# Antibody Fv changes against a bacterial DUF3781 domain-containing protein

The target, a DUF3781 domain-containing protein: MNKQIDIEHIKANLLKNICYTELVYGRINKKLGLQLSNKVIEKMLYTVIDKTSIEHFVKRGKNIYIHNEEDNIRITINIYTLRVITVDVLSKSKPIY

The starting Fv, numbered sequentially along each chain: VH: QVQLVESGGGLVQPGRSLRLSCAASGFTLRDYSMHWVRQVPGKGLEWVSGIHSVFNYKVYADFVKGRFTIARDNAKNSLFLQMNSLRAEDTALYYCAKAEIRGPEGSSALDVWGQGTTVTVSS VL: AIQMTQSPSSLSASVGDRVTITCRTSQTISSNLNWYQQKPGKAPKLLIYDATSLESGVPSRFSGSGYGTDFTLTISSLQPEDFATYFCQQSYENTLAFGQGTKVEIK

Predicted starting complex, target first:
């Protein structure tokens, strides 16, 4: 089936075109309990997406969920707009499924 | 029972090094932000360093920058503070503390503390 | 860095008194302030988080108030076990900072 190829294309597109709304930076800091600058947030999330294997990407409806246990984070991104919706501390988040 | 136990303190000469350890039980240390806080007897609390639960993001107080290194070992469920180039003003009781993210602003509260380990830096 | 100033540095009060301790910050920290109690020879204990929220197991005679730069810890009716040093702590930045402490002496 083509679902792994679909996710590989989604990951490649995210690494090239991921974007952020002005309001999401405050949400990310609040959710993580940190006070990171916008540039640091973008660099850290890019690094997480890049190093995370596609088997830890879960496409569900309009969103893709990227789970990284090493960095203890889940990233939620809209697959049509490529905008970061939210993040969660993985060890404290409720299961999506 | 949730518990933190510090060790590795002692008497050392200025310019020498010590490594403090903090063993966690009753919770998985990796899942929480962890901090070192010190206190000179009869005086106030002074934050030293922290390591956050996400990204292993490390932060240090200005007075220890470049001399101390915070780390954790998930296999041992332990936090460490490597203290180099020790000075007399580093003499204190060193606490290990666990942080929780609390409230609508996402503030960090230190909800579990160890009993501390004493570091004495003297000629 | 955010400066934290507690007042008073010490006080004496009788059992049953209302005790008020203040903490002021050099810049706004919204509600990102915690209060701790420390008894002699013991580690600090979290009392209040996020300025006003009572930690589980803490008696209801303790309360916190404030927002921005001015914060207050109140003990509505002082008990013998409440003699201790109290610290405020900001958690607005990635770094933490404590006030210098307030020693409460009974009698």
């Amino acid at each position: 089936m083509n679902k792994q190829i679909d996710i590989e294309h989604i990951k490649a597109n995210l690494l090239k075109n991921i974007c952020y709304t002005e309001l999401v930076y405050g949400r990310i800091n609040k959710k993580l309990g940190l006070q990171l600058s916008n540039k640091v947030i973008e660099k850290m999330l890019y690094t997480v997406i890049d190093k995370t294997s596609i088997e830890h990407f879960v496409k569900r409806g309009k969103n893709i969920y990227i789970h990284n246990e090493e960095d203890n984070i889940r990233i939620t991104i809209n697959i049509y707009t490529l905008r970061v919706i939210t993040v969660d501390v993985l060890s404290k988040s409720k299961p999506i499924y | 029972q949730v518990q933190l136990v510090e060790s590795g303190g002692g008497l050392v000469q200025p310019g020498r090094s010590l490594r403090l350890s903090c063993a966690a039980s009753g919770f998985t240390l990796r899942d929480y932000s962890m901090h070192w806080v010190r206190q000179v007897p009869g005086k106030g609390l002074e934050w030293v360093s922290g390591i956050h639960s996400v990204f292993n993001y490390k932060v240090y107080a200005d007075f220890v920058k470049g001399r101390f290194t915070i780390a954790r070992d998930n296999a041992k469920n332990s936090l460490f503070l490597q203290m180099n180039s020790l000075r007399a003003e580093d003499t204190a009781l060193y606490y290990c503390a666990k942080a929780e993210i609390r409230g609508p602003e996402g503030s960090s509260a230190l909800d579990v503390w160890g009993q501390g380990t004493t570091v004495t830096v003297s000629s | 860095a955010i400066q934290m100033t507690q007042s008073p540095s010490s006080l004496s009060a009788s059992v049953g008194d209302r005790v008020t301790i203040t903490c002021r910050t050099s810049q706004t920290i919204s509600s990102n302030l915690n209060w701790y109690q420390q008894k002699p020879g013991k580690a600090p204990k979290l009392l209040i988080y996020d300025a006003t929220s009572l930690e589980s197991g803490v008696p209801s005679r303790f309360s916190g108030s404030g927002y921005g730069t001015d914060f207050t810890l109140t003990i509505s009716s002082l008990q013998p076990e409440d003699f201790a040093t109290y610290f405020c702590q900001q958690s607005y930045e990635n770094t933490l900072a404590f006030g210098q402490g307030t020693k409460v002496e009974i009698k």

Nothing was measured in a lab: all structures and outcomes here were computed.

## VH G106L

We began in CDR-H3, where VH G106 just grazed target K30 and G33. In a word, the prediction for G106L was worse, and by a wide margin. The mutant could not be placed reliably on the target. Glycine takes little room and permits unusual backbone angles, and the loop may have needed either property.

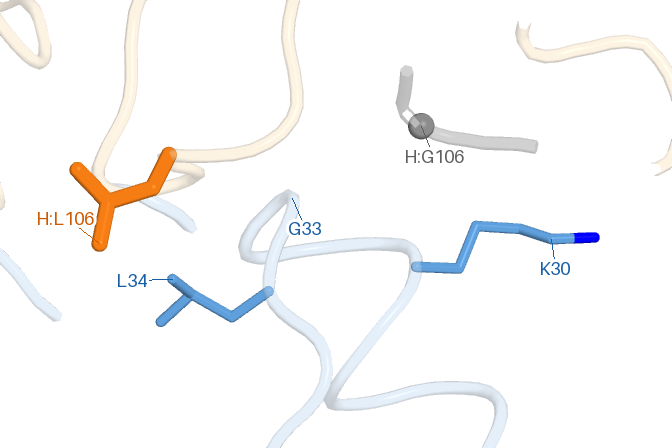
VH G106L overlaid on the earlier pose near target K30, G33 and L34, with the old side chain gray, the new one orange and the target's residues blue. Only one of the repeated predictions is pictured each time, with dashes for its possible hydrogen bonds; the text follows the consensus of the predictions, so the two can differ.

## VH R30H

In CDR-H1, VH R30 lay against target E70 and hydrogen-bonded to the backbone of E69 and E70. In the calculation, R30H appeared to compromise binding. Histidine kept those contacts, but VH I101 lost its packing on target G33, as did VL N94 on target Q35. A mostly uncharged histidine perhaps suited the two glutamates less well.

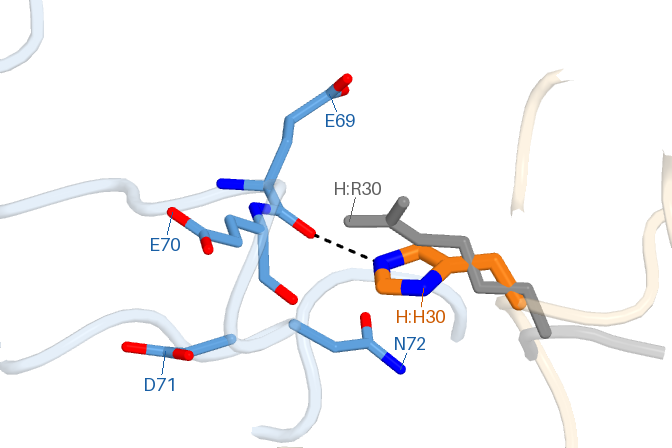
VH R30H beside target E69, E70, D71 and N72.

## VH F55P

Next came CDR-H2. VH F55 nestled among target L32, M44, V48, D71 and I73, and made a backbone-to-backbone hydrogen bond with D71. The computed verdict on F55P was strongly destabilizing for binding. No dependable pose emerged. Proline lacks both the large ring and the backbone NH, so it probably emptied a hydrophobic pocket and distorted the loop.

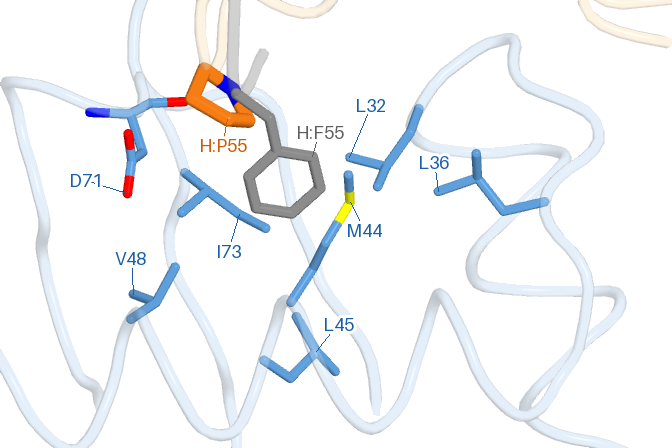
VH F55P overlaid on the earlier pose among target L32, M44, V48, D71 and I73.

## VH R30K

We returned to VH R30 and its hold on target E69 and E70. Carrying R30K, the binder was predicted to improve, and this mutant became the current lead. Yet lysine only brushed target E69 and N72, so the contacts did not explain the gain. Unlike histidine, it did keep a full positive charge beside that acidic loop.

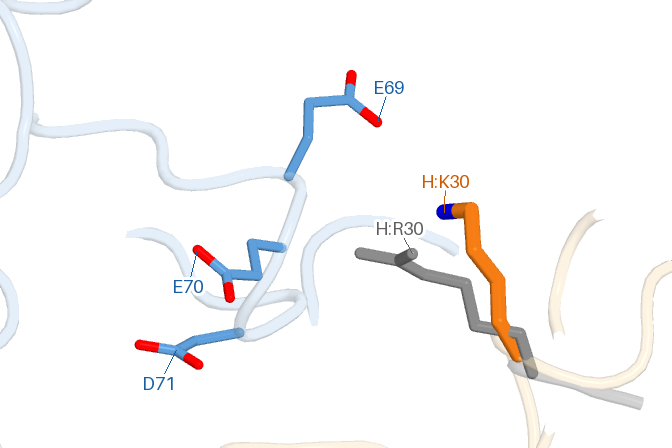
VH R30K beside target E69, E70 and D71.

## VH F55R + VH G106L

This mutant changed both F55, in its hydrophobic pocket, and G106, at the edge of target K30 and G33. The model expected binding to fall steeply. It found no convincing pose. Burying arginine's charge would likely be costly, but G106L had already done similar damage alone, so F55R could not be judged separately.

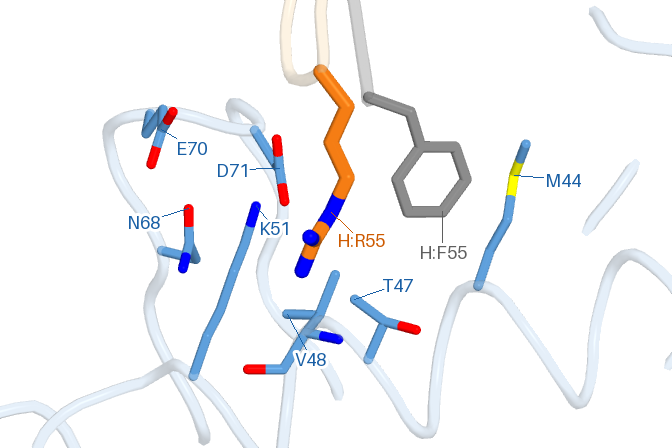
VH F55R overlaid on the earlier pose near target M44, V48, E70 and D71.

## VH D31S + VH S53Q

VH D31 rested on target S91, while the backbone of VH S53 hydrogen-bonded to target N72. My one-word summary of the prediction was better, and this pair joined R30K in the current lead.

VH S31 now hydrogen-bonded to target S91 and leaned on K92. VH Q53 kept the backbone bond and reached target V89. Elsewhere, VH K30 gained a backbone hydrogen bond to target N72, while VH F55 slipped off target L32. Serine's compact hydroxyl and glutamine's reach could each have helped, but neither was tested alone.

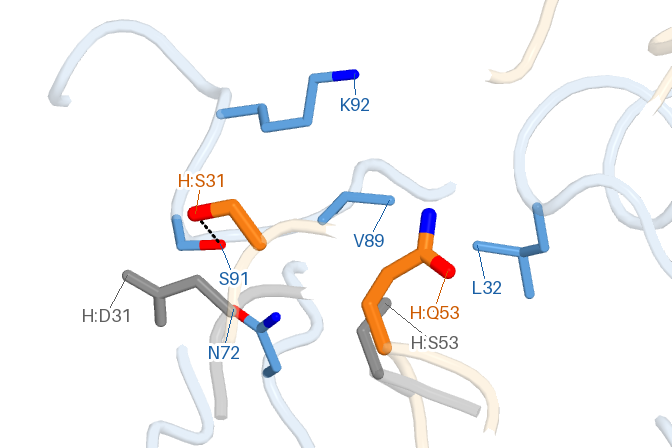
VH D31S + VH S53Q with target N72, V89, S91 and K92.

## VH I101R + VL E93S

VH I101, in CDR-H3, sat against target L32 and G33, and VL E93, in CDR-L3, skimmed target Q35. In the model, the pair appeared to weaken binding.

Arginine traded the packing for a hydrogen bond to the backbone of target K30, while serine stayed marginal. VH K30 picked up target E70 but lost a salt bridge to E69 present in the current lead, and VH S31 let go of target S91 and K92. Losing nonpolar contact was a plausible cause, though the two changes were confounded.

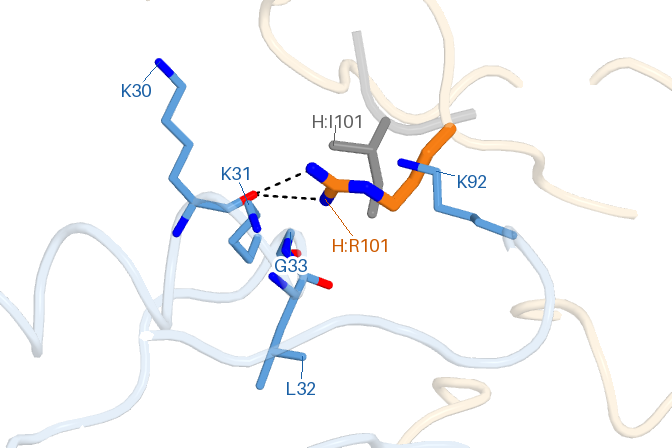
VH I101R near target K30, K31, L32 and G33.

## VH I101F + VL N94D

Here the change at I101, over target L32 and G33, came with one at VL N94, which packed against target Q35 and hydrogen-bonded to its backbone. The predicted verdict was severely destabilizing. The binder had no trustworthy placement. Phenylalanine may have been too bulky, or aspartate may have failed because its side chain cannot donate a hydrogen bond.

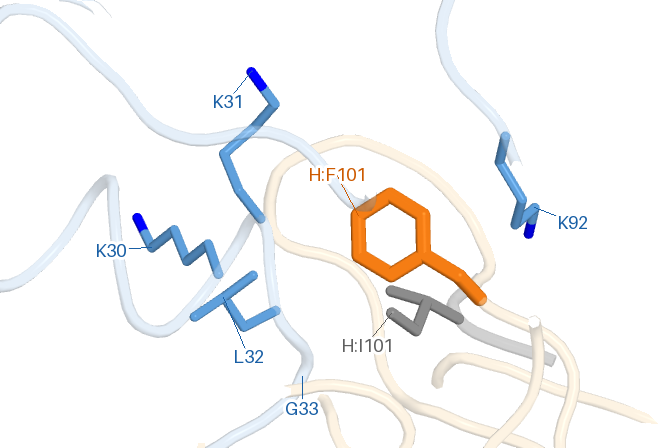
VH I101F overlaid on the earlier pose near target K30, K31, L32 and G33.

## VH I101R + VL N94Q

This mutant altered the same two contacts, VH I101 on target L32 and G33 and VL N94 on target Q35. Relative to the current lead, its modelled binding was greatly impaired.

Arginine bonded to the backbone of target K30 and K31. Glutamine, one carbon longer than asparagine, left Q35 for target L34 and the backbone of G33. VH F55 regained target L32, but the VH K30 salt bridge and VH S31 contacts vanished. The new hydrogen bonds apparently came at the price of a shifted fit.

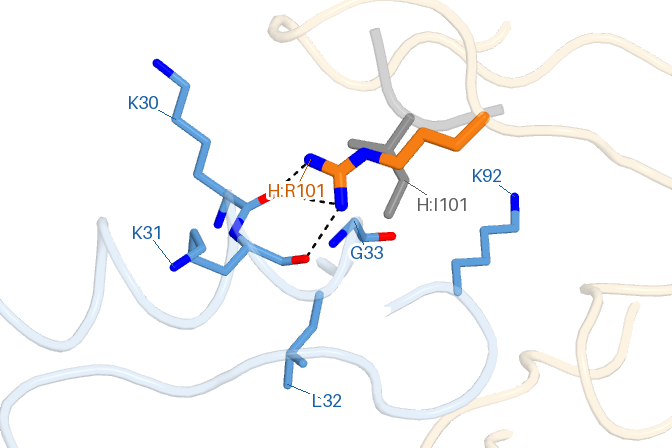
VH I101R with target K30, K31, L32 and G33.

## VH I101R

Then we had I101R alone, removing the isoleucine from target L32 and G33. The model expected binding to fall. Arginine again found the backbone of target K30 and K31, and VH F55 regained target L32. However, VH H52 lost its packing on that leucine, and the salt bridge to target E69 broke.

So a long cation seemed a poor substitute beside these target lysines. The comparison also suggested that VL E93S had mattered little, whereas VL N94Q had deepened the loss.

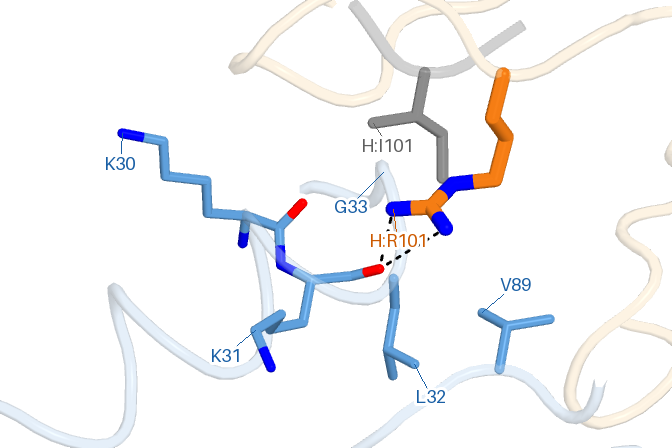
VH I101R beside target K30, K31, L32, G33 and V89.

## VH E105Y + VH G106W

VH E105 formed a salt bridge with target K30, which neighboring VH G106 touched only lightly. Summed up briefly, the prediction was much worse. Tyrosine made no lasting contact, although tryptophan did settle against target K30. As with G106L, bulk replacing glycine may have disturbed the loop, but the lost charge pair could also have contributed.

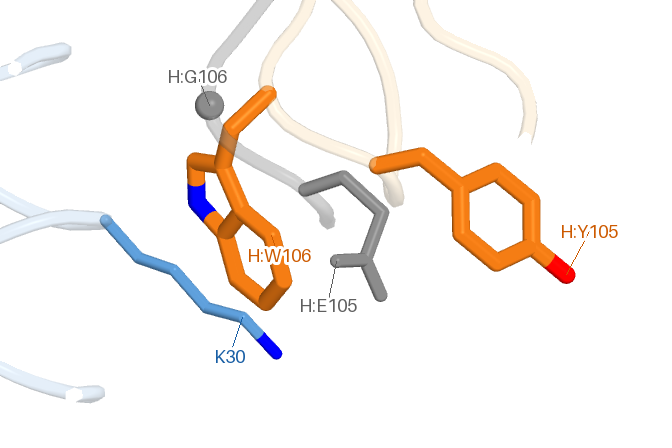
VH E105Y + VH G106W near target K30.

## VH Y57V + VH I101L

VH Y57 spanned target L34, L36 and M44, and VH I101 covered target L32 and G33. By computation, this pair appeared to compromise binding badly.

Valine retained only L34, and leucine only L32. VH K30 exchanged its salt bridge for a bond to the backbone of target E70, VL N94 gained target L34, and VH S31 lost its contacts. Both replacements were hydrophobic, so size and shape probably mattered, though I could not divide the blame.

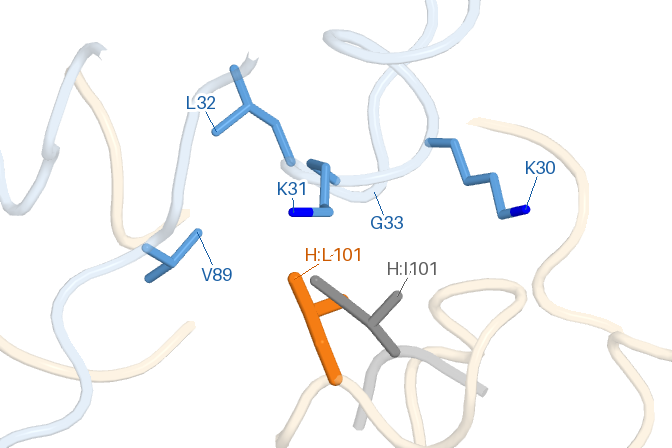
VH I101L near target K30, K31, L32, G33 and V89.

## VH Y32L + VH H52S

VH Y32 hardly reached target K92, whereas VH H52 packed against target L32 and L34 and hydrogen-bonded to the L32 backbone. The calculated verdict was destabilizing for binding.

Leucine found target S93, but serine merely grazed target L34. Although VH F55 recovered target L32, contacts from VH K30 to target N72, VH Q53 to target V89 and VH Y57 to target L34 disappeared. Histidine may have braced this region, but its change was not isolated.

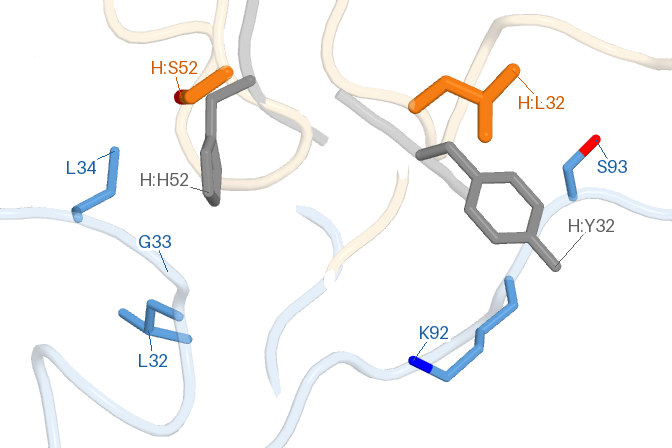
VH Y32L + VH H52S with target L32, L34, K92 and S93.

## VH S108F

VH S108, in CDR-H3, had no consistent contact with the target. With S108F, predicted binding was heavily impaired. The ring reached target G33, but VH S31 lost target S91 and K92, and VH E100 lost its salt bridge to K92. The added bulk likely pushed the binder away from that loop.

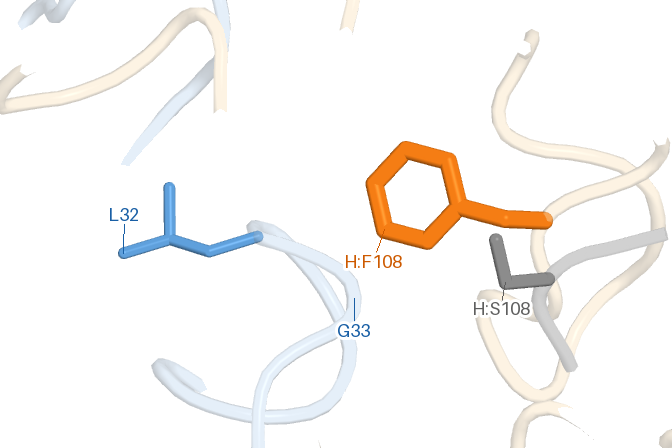
VH S108F near target L32 and G33.

## VH E105Q + VL Y92L

VH E105 paired with target K30, and VL Y92 made a backbone hydrogen bond to target Q35. The model expected binding to hold about level, and the current lead stayed. Both new residues kept only faint contact, while VH P104 gained a backbone hydrogen bond to target K30. Either the original contacts were dispensable or that bond compensated.

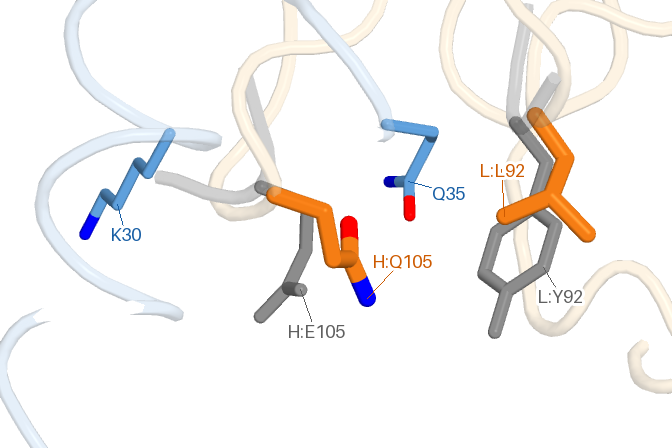
VH E105Q + VL Y92L beside target K30 and Q35.

## VH R30K + VH D31S + VH S53Q

The best design carried these three changes. It was predicted to bind far better than the start, with moderate confidence in its interface.

Its sequence was: VH: QVQLVESGGGLVQPGRSLRLSCAASGFTLKSYSMHWVRQVPGKGLEWVSGIHQVFNYKVYADFVKGRFTIARDNAKNSLFLQMNSLRAEDTALYYCAKAEIRGPEGSSALDVWGQGTTVTVSS VL: AIQMTQSPSSLSASVGDRVTITCRTSQTISSNLNWYQQKPGKAPKLLIYDATSLESGVPSRFSGSGYGTDFTLTISSLQPEDFATYFCQQSYENTLAFGQGTKVEIK

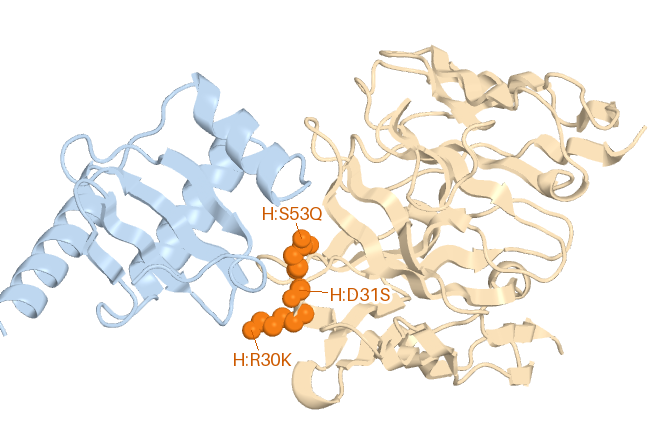
The whole final complex, with the target pale blue, the binder pale orange and the side chains changed from the start as orange spheres.

So what did this target want? The predictions favored a hydrophobic CDR-H2 core, with VH V54 and the aromatic F55 and Y57 covering the patch from target L32, L34 and L36 to M44, V48, I73 and V89. Beside it, they favored keeping the ring of VH H52, the branched VH I101 and the short amide of VL N94, although much of that evidence came from paired changes.

At the polar rim, they favored lysine at VH 30 facing target E69, and serine at VH 31 together with glutamine at VH 53, near target S91 and V89. VH E100 paired with target K92, while VH E105 and VL Y92 looked negotiable.

The things to avoid, by these predictions, were histidine at VH 30, proline at VH 55, arginine at VH 101, and bulk at VH 106 or 108, where a new contact did not make up for disturbing the existing fit.